Biochemist: The target is a NifU family protein from an Actinomycetes bacterium: MSEQATLIEGNLTDLSTALAADGYRLSVADVSAHGLRLDIEALSDACPDCLVPPPVMETIVRAAIPDADRFTTIDITYPEAATTHG

The starting antibody Fv, numbered sequentially along each chain, is: VH: QVQLVQSGAEVKKTGSSVKVSCKASGYDFTKYFTHWVRQAPGQALEWMGHFHAKYGTTKYNDKFKGRVTLTVDRSMSTAYMELSSLRSEDTAMYYCKTGPQFPYYWGQGTMVTVSS VL: DIVMTQSPDSLAVSLGERATINCKSSQSLLKSAFGADALTWYQQKPGQPPKLLIYWASLLYSGVPDRFSGSGSGTDFTLTISSLQAEDVAVYYCQNYHRHTSTFGQGTKVEIK

Computed backbone of the complex, before any changes:
Amino acid sequence: MSEQATLIEGNLTDLSTALAADGYRLSVADVSAHGLRLDIEALSDACPDCLVPPPVMETIVRAAIPDADRFTTIDITYPEAATTHG
Amino acid sequence: QVQLVQSGAEVKKTGSSVKVSCKASGYDFTKYFTHWVRQAPGQALEWMGHFHAKYGTTKYNDKFKGRVTLTVDRSMSTAYMELSSLRSEDTAMYYCKTGPQFPYYWGQGTMVTVSS
Amino acid sequence: DIVMTQSPDSLAVSLGERATINCKSSQSLLKSAFGADALTWYQQKPGQPPKLLIYWASLLYSGVPDRFSGSGSGTDFTLTISSLQAEDVAVYYCQNYHRHTSTFGQGTKVEIK
Repeated sequence: MSEQATLIEGNLTDLSTALAADGYRLSVADVSAHGLRLDIEALSDACPDCLVPPPVMETIVRAAIPDADRFTTIDITYPEAATTHG
Repeated sequence: QVQLVQSGAEVKKTGSSVKVSCKASGYDFTKYFTHWVRQAPGQALEWMGHFHAKYGTTKYNDKFKGRVTLTVDRSMSTAYMELSSLRSEDTAMYYCKTGPQFPYYWGQGTMVTVSS
Repeated sequence: DIVMTQSPDSLAVSLGERATINCKSSQSLLKSAFGADALTWYQQKPGQPPKLLIYWASLLYSGVPDRFSGSGSGTDFTLTISSLQAEDVAVYYCQNYHRHTSTFGQGTKVEIK
């Protein structure tokens, strides 16, 4: 894990703790100069209505990271795949 | 098309049980919670519980005191709600629905009438 | 258990006018880590299952007309229909999710005056 990834995880401790209480695991998948990728995994006891949608989650993540404006993209992968019809 | 198709209306006596089915199609049933909600005639909606088909995770409304059992048949993409020890106040329209995440759909409802 | 109380129980509004529905919870619905309230609004027309309008207090669900909006935080929430249309005649419910359980408000019936 890069030193950047470790720092980002530290900034996200409160969010990770709240997600874990609802049965979700947050992890840093990748950190670059201008990009951040996060993964949210649903564990066996996940609360179905306790997860905010991706745009709201991005706002929360940006607020938690000092100097978050350096990230032009923050990609957050949710545990549910998009539906495949329609 | 995403659909949740429920079993037909039931007329039951007090003290018996009812099992309502909810067949999902048009999406991956294993990726989402299925919720059960009921509505007595002229009354508000009441959440009964939910089930995640992949993880087997369940949560029940404690007001039913263990009378509700939620199960699934993954091979048939079908969720079941069984309510035991029926009382007249259990007369209601019973709905299955997906969670507020994606996808978001309600079944057409199953009327259960309980009489002595 | 969280009690959800809506006001008014029924509301008559002229076509094109604003309709306002209040929902109060007996406990805060704010999830502080998210800065967002676990509050959902539904529309139910006669003979139909409910349809989602608003979730997380203020987020408009896909395909819902933008005349619908949700506001409020903590224990006081409002659903607003900015310009009532004939198809908006329905009963409206708020719902919470708290500690992995949920309850609904008693409903507000909206009619054309």

Structural biologist: All structures and binding effects here come from computer prediction, not laboratory measurement.

Biochemist: What do heavy P103->H and light W56->V do?

Structural biologist: Heavy P103 has no steady contact, while light W56 rests on target C50, L51 and V52. Predicted binding is reduced, and the pair is dropped. The complex cannot be placed reliably; losing tryptophan's broad face is a plausible cause.

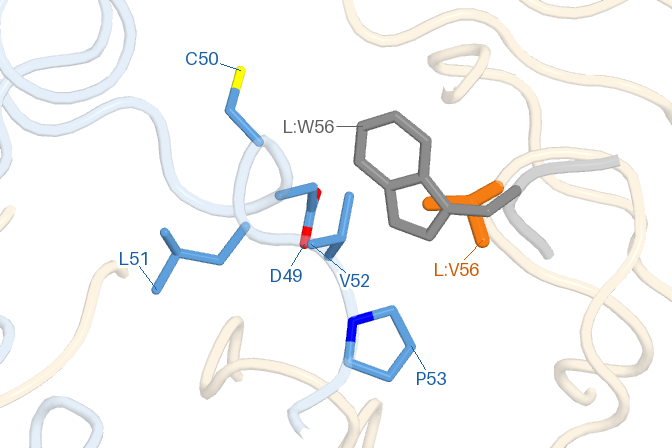
Light W56->V near target C50, L51 and V52, with old side chain gray, new orange and target blue. Each close-up shows one of several predicted models, with close polar atoms joined by dashes; the discussion ignores those that don't recur across predictions.

Biochemist: And light F34->Y with light Y97->F?

Structural biologist: Light F34 lies against target L15, L19, V52 and I60, and light Y97 against target D49. Predicted binding is improved, making this the best design so far. Light Y34 adds target A18 and a hydrogen bond to D22, light F97 adds target C50, and light R99 forms a salt bridge with target D45. Either substitution could be responsible.

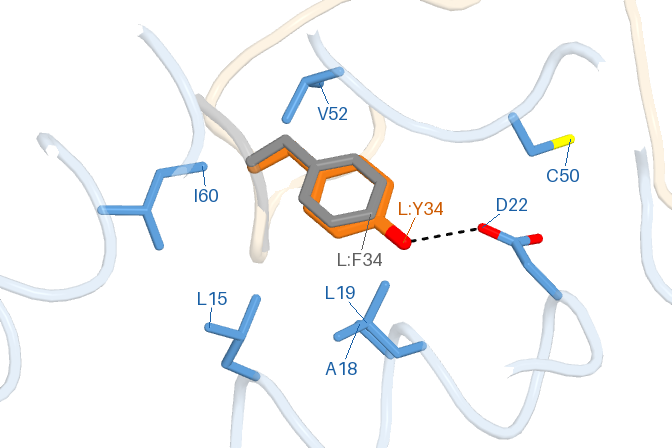
Light F34->Y among target L15, L19, D22, V52 and I60.

Biochemist: How about heavy T57->S and F102->Q?

Structural biologist: The original residues touch target S44 and T83, respectively. Predicted binding is unchanged, so neither substitution stays. The serine hydrogen-bonds to target S44's backbone, while the glutamine finds no steady partner, suggesting the ring contributes little.

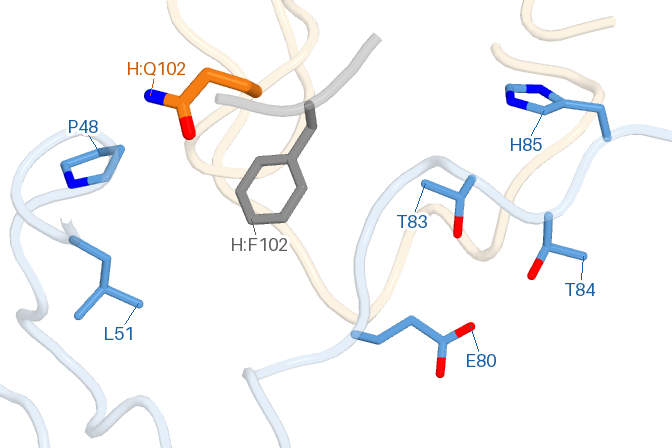
Heavy F102->Q near target E80 and T83.

Biochemist: What about heavy G99->T with light A36->L?

Structural biologist: The glycine grazes target D49, and the alanine has no steady contact. This variant is expected to enhance affinity, and both substitutions are kept. Heavy T99 meets target P48, and light L36 brushes target V52 and V56. The larger side chains may fill spare space.

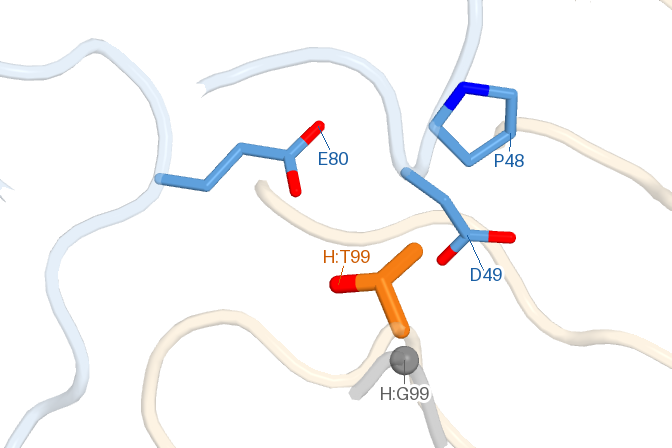
Heavy G99->T beside target P48 and D49.

Biochemist: Suppose heavy H35->D accompanies light Y34->D?

Structural biologist: Heavy H35 sits on target P48; light Y34 contacts target L15, V52 and I60 and hydrogen-bonds to D22. Predicted binding is sharply reduced, and both are discarded. No dependable pose emerges. Carboxylates probably suit neither the nonpolar surfaces nor the nearby target D22 and D49.

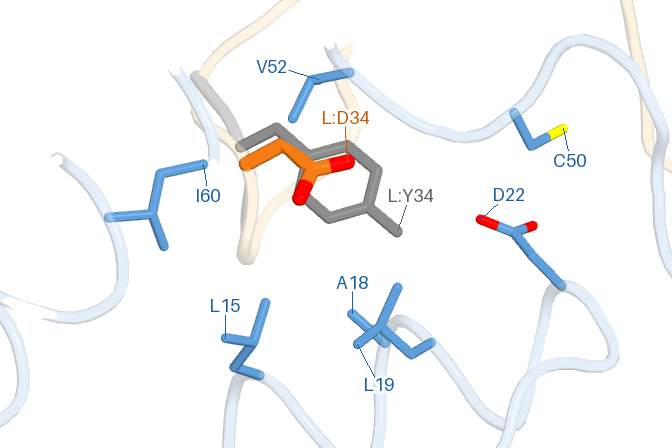
Light Y34->D near target L15, D22, V52 and I60.

Biochemist: What follows from heavy T99->A and F102->Y?

Structural biologist: Heavy T99 leans on target P48, and heavy F102 skims target E80 and A82. The pair is expected to reduce affinity and is set aside. Alanine still reaches target P48, tyrosine only brushes target L51, A81 and T84, and light R99 loses a hydrogen bond to target A20's backbone. Threonine may fit better, but the cause is unclear.

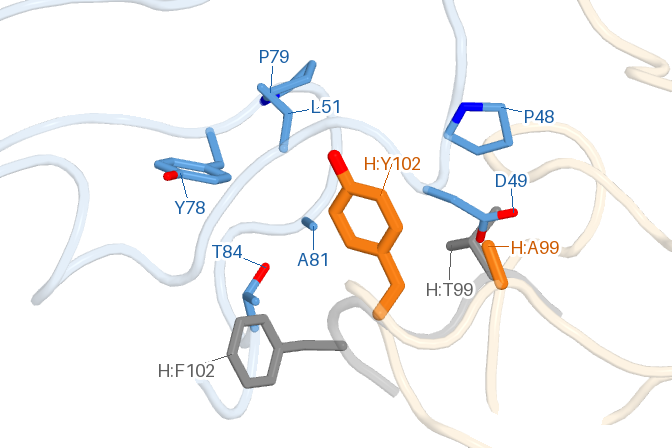
Heavy T99->A and F102->Y near target P48, L51 and A81.

Biochemist: And heavy P100->I with light Y34->F?

Structural biologist: The proline touches target D49, while the tyrosine covers target L15, V52 and I60 and bonds to D22. Predicted binding holds level, so the best design so far stands. Heavy I100 gains a backbone hydrogen bond to target D49. Light F34 contacts target L19, V52 and I60 without the D22 bond, so the hydroxyl may be dispensable, unless the substitutions offset each other.

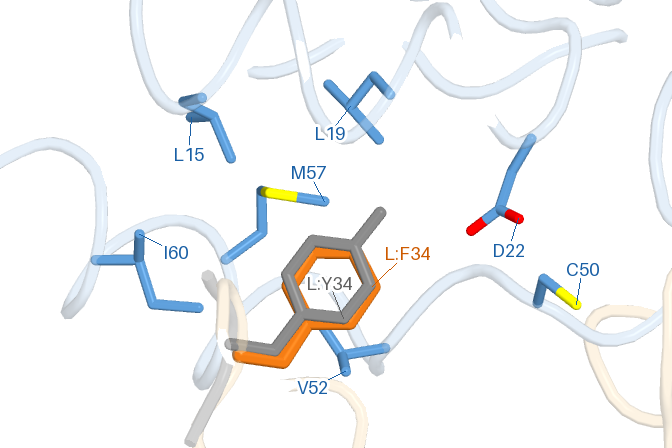
Light Y34->F near target L19, D22, V52 and I60.

Biochemist: How do heavy F33->L and light F97->N fare?

Structural biologist: Heavy F33 spans target A46, P48 and E80; light F97 covers target D49 and C50. Together they reduce predicted binding, and neither is retained. Leucine keeps only target P48, asparagine makes glancing contact, and the pose shifts, taking heavy H35, H50 and T99 off that proline. The rings likely help seat this target loop.

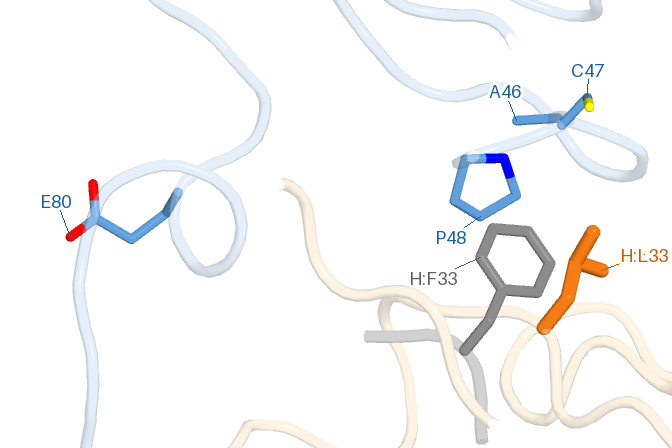
Heavy F33->L beside target A46, P48 and E80.

Biochemist: What happens with heavy Y32->H and light A33->V?

Structural biologist: Heavy Y32 contacts target E80 and A81 and hydrogen-bonds to the backbone of E80 and A82. Light A33 grazes target A18 and I60. Predicted binding is improved, and both carry forward. Histidine keeps only target E80, but heavy F33 gains a backbone hydrogen bond there and heavy P103 reaches target H85. Valine settles against target L15 and A18, perhaps covering that nonpolar helix face better, though neither substitution is tested alone.

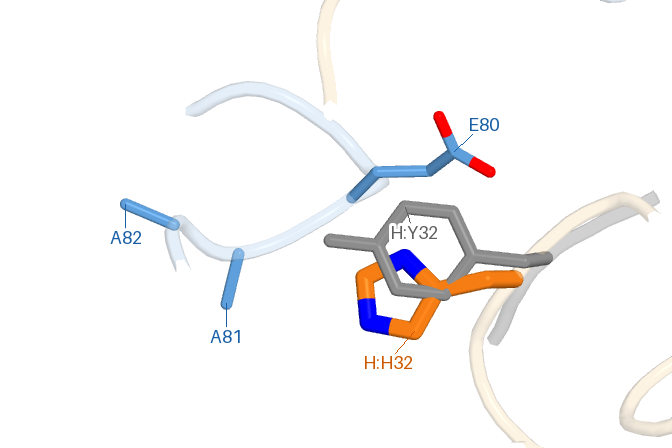
Heavy Y32->H beside target E80, A81 and A82.

Biochemist: And heavy A53->I with heavy Y104->S?

Structural biologist: Neither original residue steadily touches the target. Predicted binding is unchanged, and the variant is left behind. The replacements make no steady contact either, which probably explains it, although bonds around target E80 rearrange.

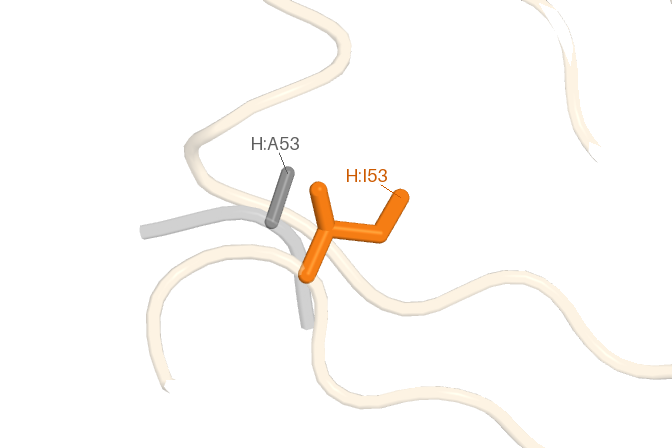
Heavy A53->I, with no target residue close enough to draw.

Biochemist: What of heavy F33->Y with light Y34->L?

Structural biologist: Heavy F33 contacts target A46, P48 and E80, and light Y34 now rests on target V52, M57 and I60. These substitutions are expected to reduce affinity and are dropped. Heavy Y33 keeps target P48 and bonds to A46's backbone but loses E80. Light L34 retains only target I60, perhaps being too small to span the patch.

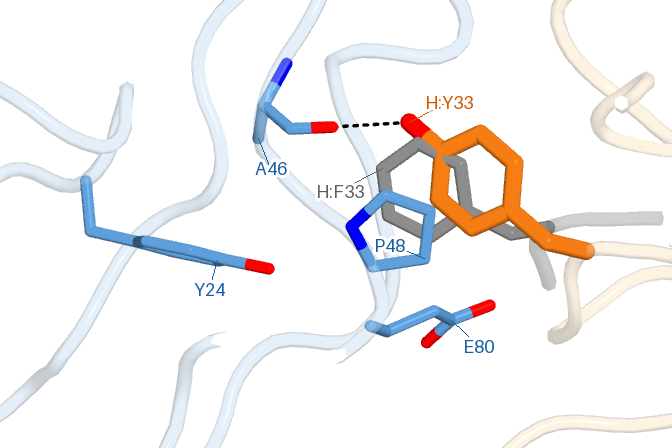
Heavy F33->Y near target A46, P48 and E80.

Biochemist: And heavy F33->Y paired instead with heavy Y27->H?

Structural biologist: The phenylalanine starts from the same contacts, and heavy Y27 skims target T83. Predicted binding is about the same, so neither is adopted. Heavy Y33 holds target P48, and heavy H27 brushes target A82. Tyrosine seems tolerated, which points toward light Y34->L as the previous variant's problem.

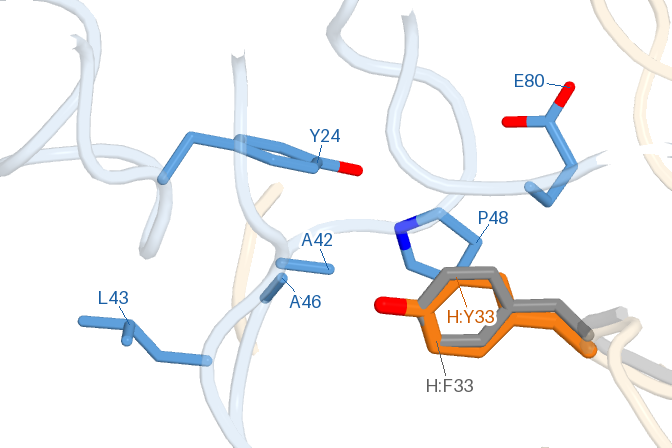
Heavy F33->Y near target A42, A46 and P48.

Biochemist: What do heavy P103->S and light S102->R bring?

Structural biologist: Heavy P103 touches target H85; light S102 has no steady partner. Predicted binding is unchanged, and the best design so far remains. Serine loses that contact, arginine hydrogen-bonds to target P48's backbone, and the pose shifts, giving up hydrogen bonds to target E80. Gains and losses may cancel.

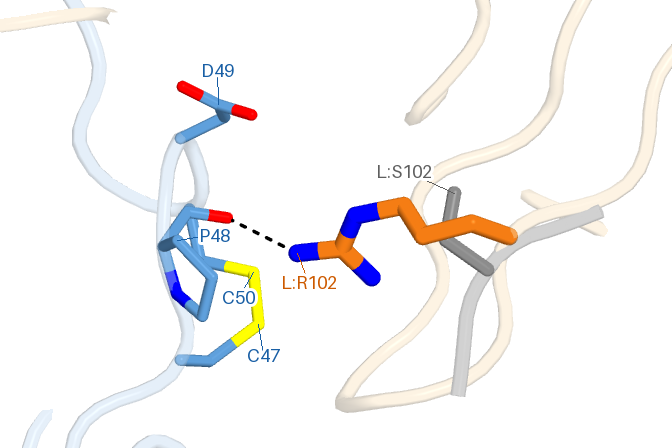
Light S102->R near target P48 and D49.

Biochemist: How about heavy F33->D with light Y34->R?

Structural biologist: Heavy F33 lies on target A46, P48 and E80, and light Y34 on target V52, M57 and I60. Predicted binding is reduced, so both are rejected. Aspartate hardly reaches target P48. Arginine contacts target L19 and I60, bonds to C50's backbone and forms a salt bridge with D22, yet this apparently cannot replace the lost aromatic packing.

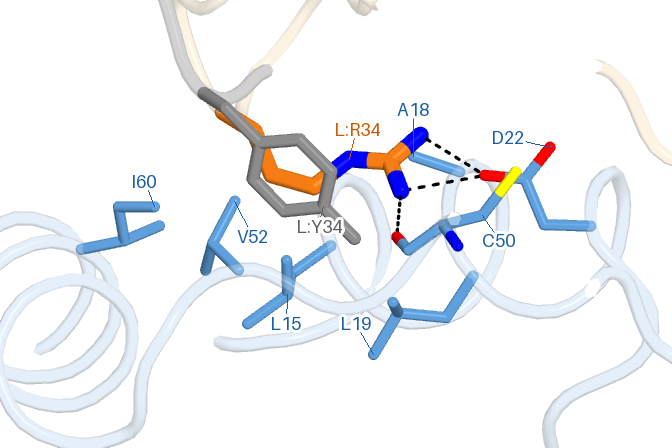
Light Y34->R near target L19, D22, C50 and I60.

Biochemist: And heavy K31->R with heavy F102->G?

Structural biologist: The lysine grazes target P79 and E80, the phenylalanine target A81 and T83. Predicted binding stays level, and neither is kept. Arginine hydrogen-bonds to target A81's backbone, while glycine brushes target E80. Again, the ring at heavy 102 looks expendable.

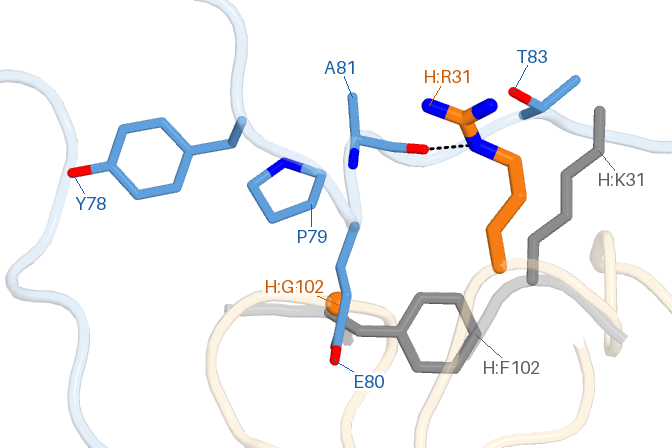
Heavy K31->R and F102->G near target E80, A81 and T83.

Biochemist: Which design comes out best overall?

Structural biologist: It carries heavy Y32->H and G99->T with light A33->V, F34->Y, A36->L and Y97->F. Its predicted binding is greatly improved over the start, with a confidently modelled interface: VH: QVQLVQSGAEVKKTGSSVKVSCKASGYDFTKHFTHWVRQAPGQALEWMGHFHAKYGTTKYNDKFKGRVTLTVDRSMSTAYMELSSLRSEDTAMYYCKTTPQFPYYWGQGTMVTVSS VL: DIVMTQSPDSLAVSLGERATINCKSSQSLLKSVYGLDALTWYQQKPGQPPKLLIYWASLLYSGVPDRFSGSGSGTDFTLTISSLQAEDVAVYYCQNFHRHTSTFGQGTKVEIK

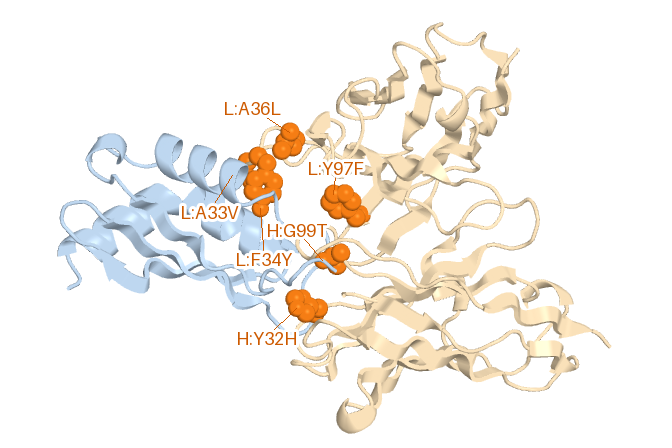
The final complex, target pale blue and binder pale orange, with side chains differing from the start as orange spheres.

Biochemist: What does this target want from a binder?

Structural biologist: The predictions favor aromatic packing along the target loop from A46 to P53. Heavy F33, H35, H50 and T99 surround target P48, light F97 covers target D49 and C50, and light W56 lies along target C50 to V52. On the neighboring nonpolar patch, they favor a ring at light 34 against target V52, M57 and I60, and valine at light 33 against target L15 and A18. Positive light K31 and R99 complement target D22 and D45.

Avoid shrinking the central rings or replacing them with charged residues, and expect little from peripheral positions such as heavy 53 and 104. Since substitutions come in pairs, each individual preference remains an inference.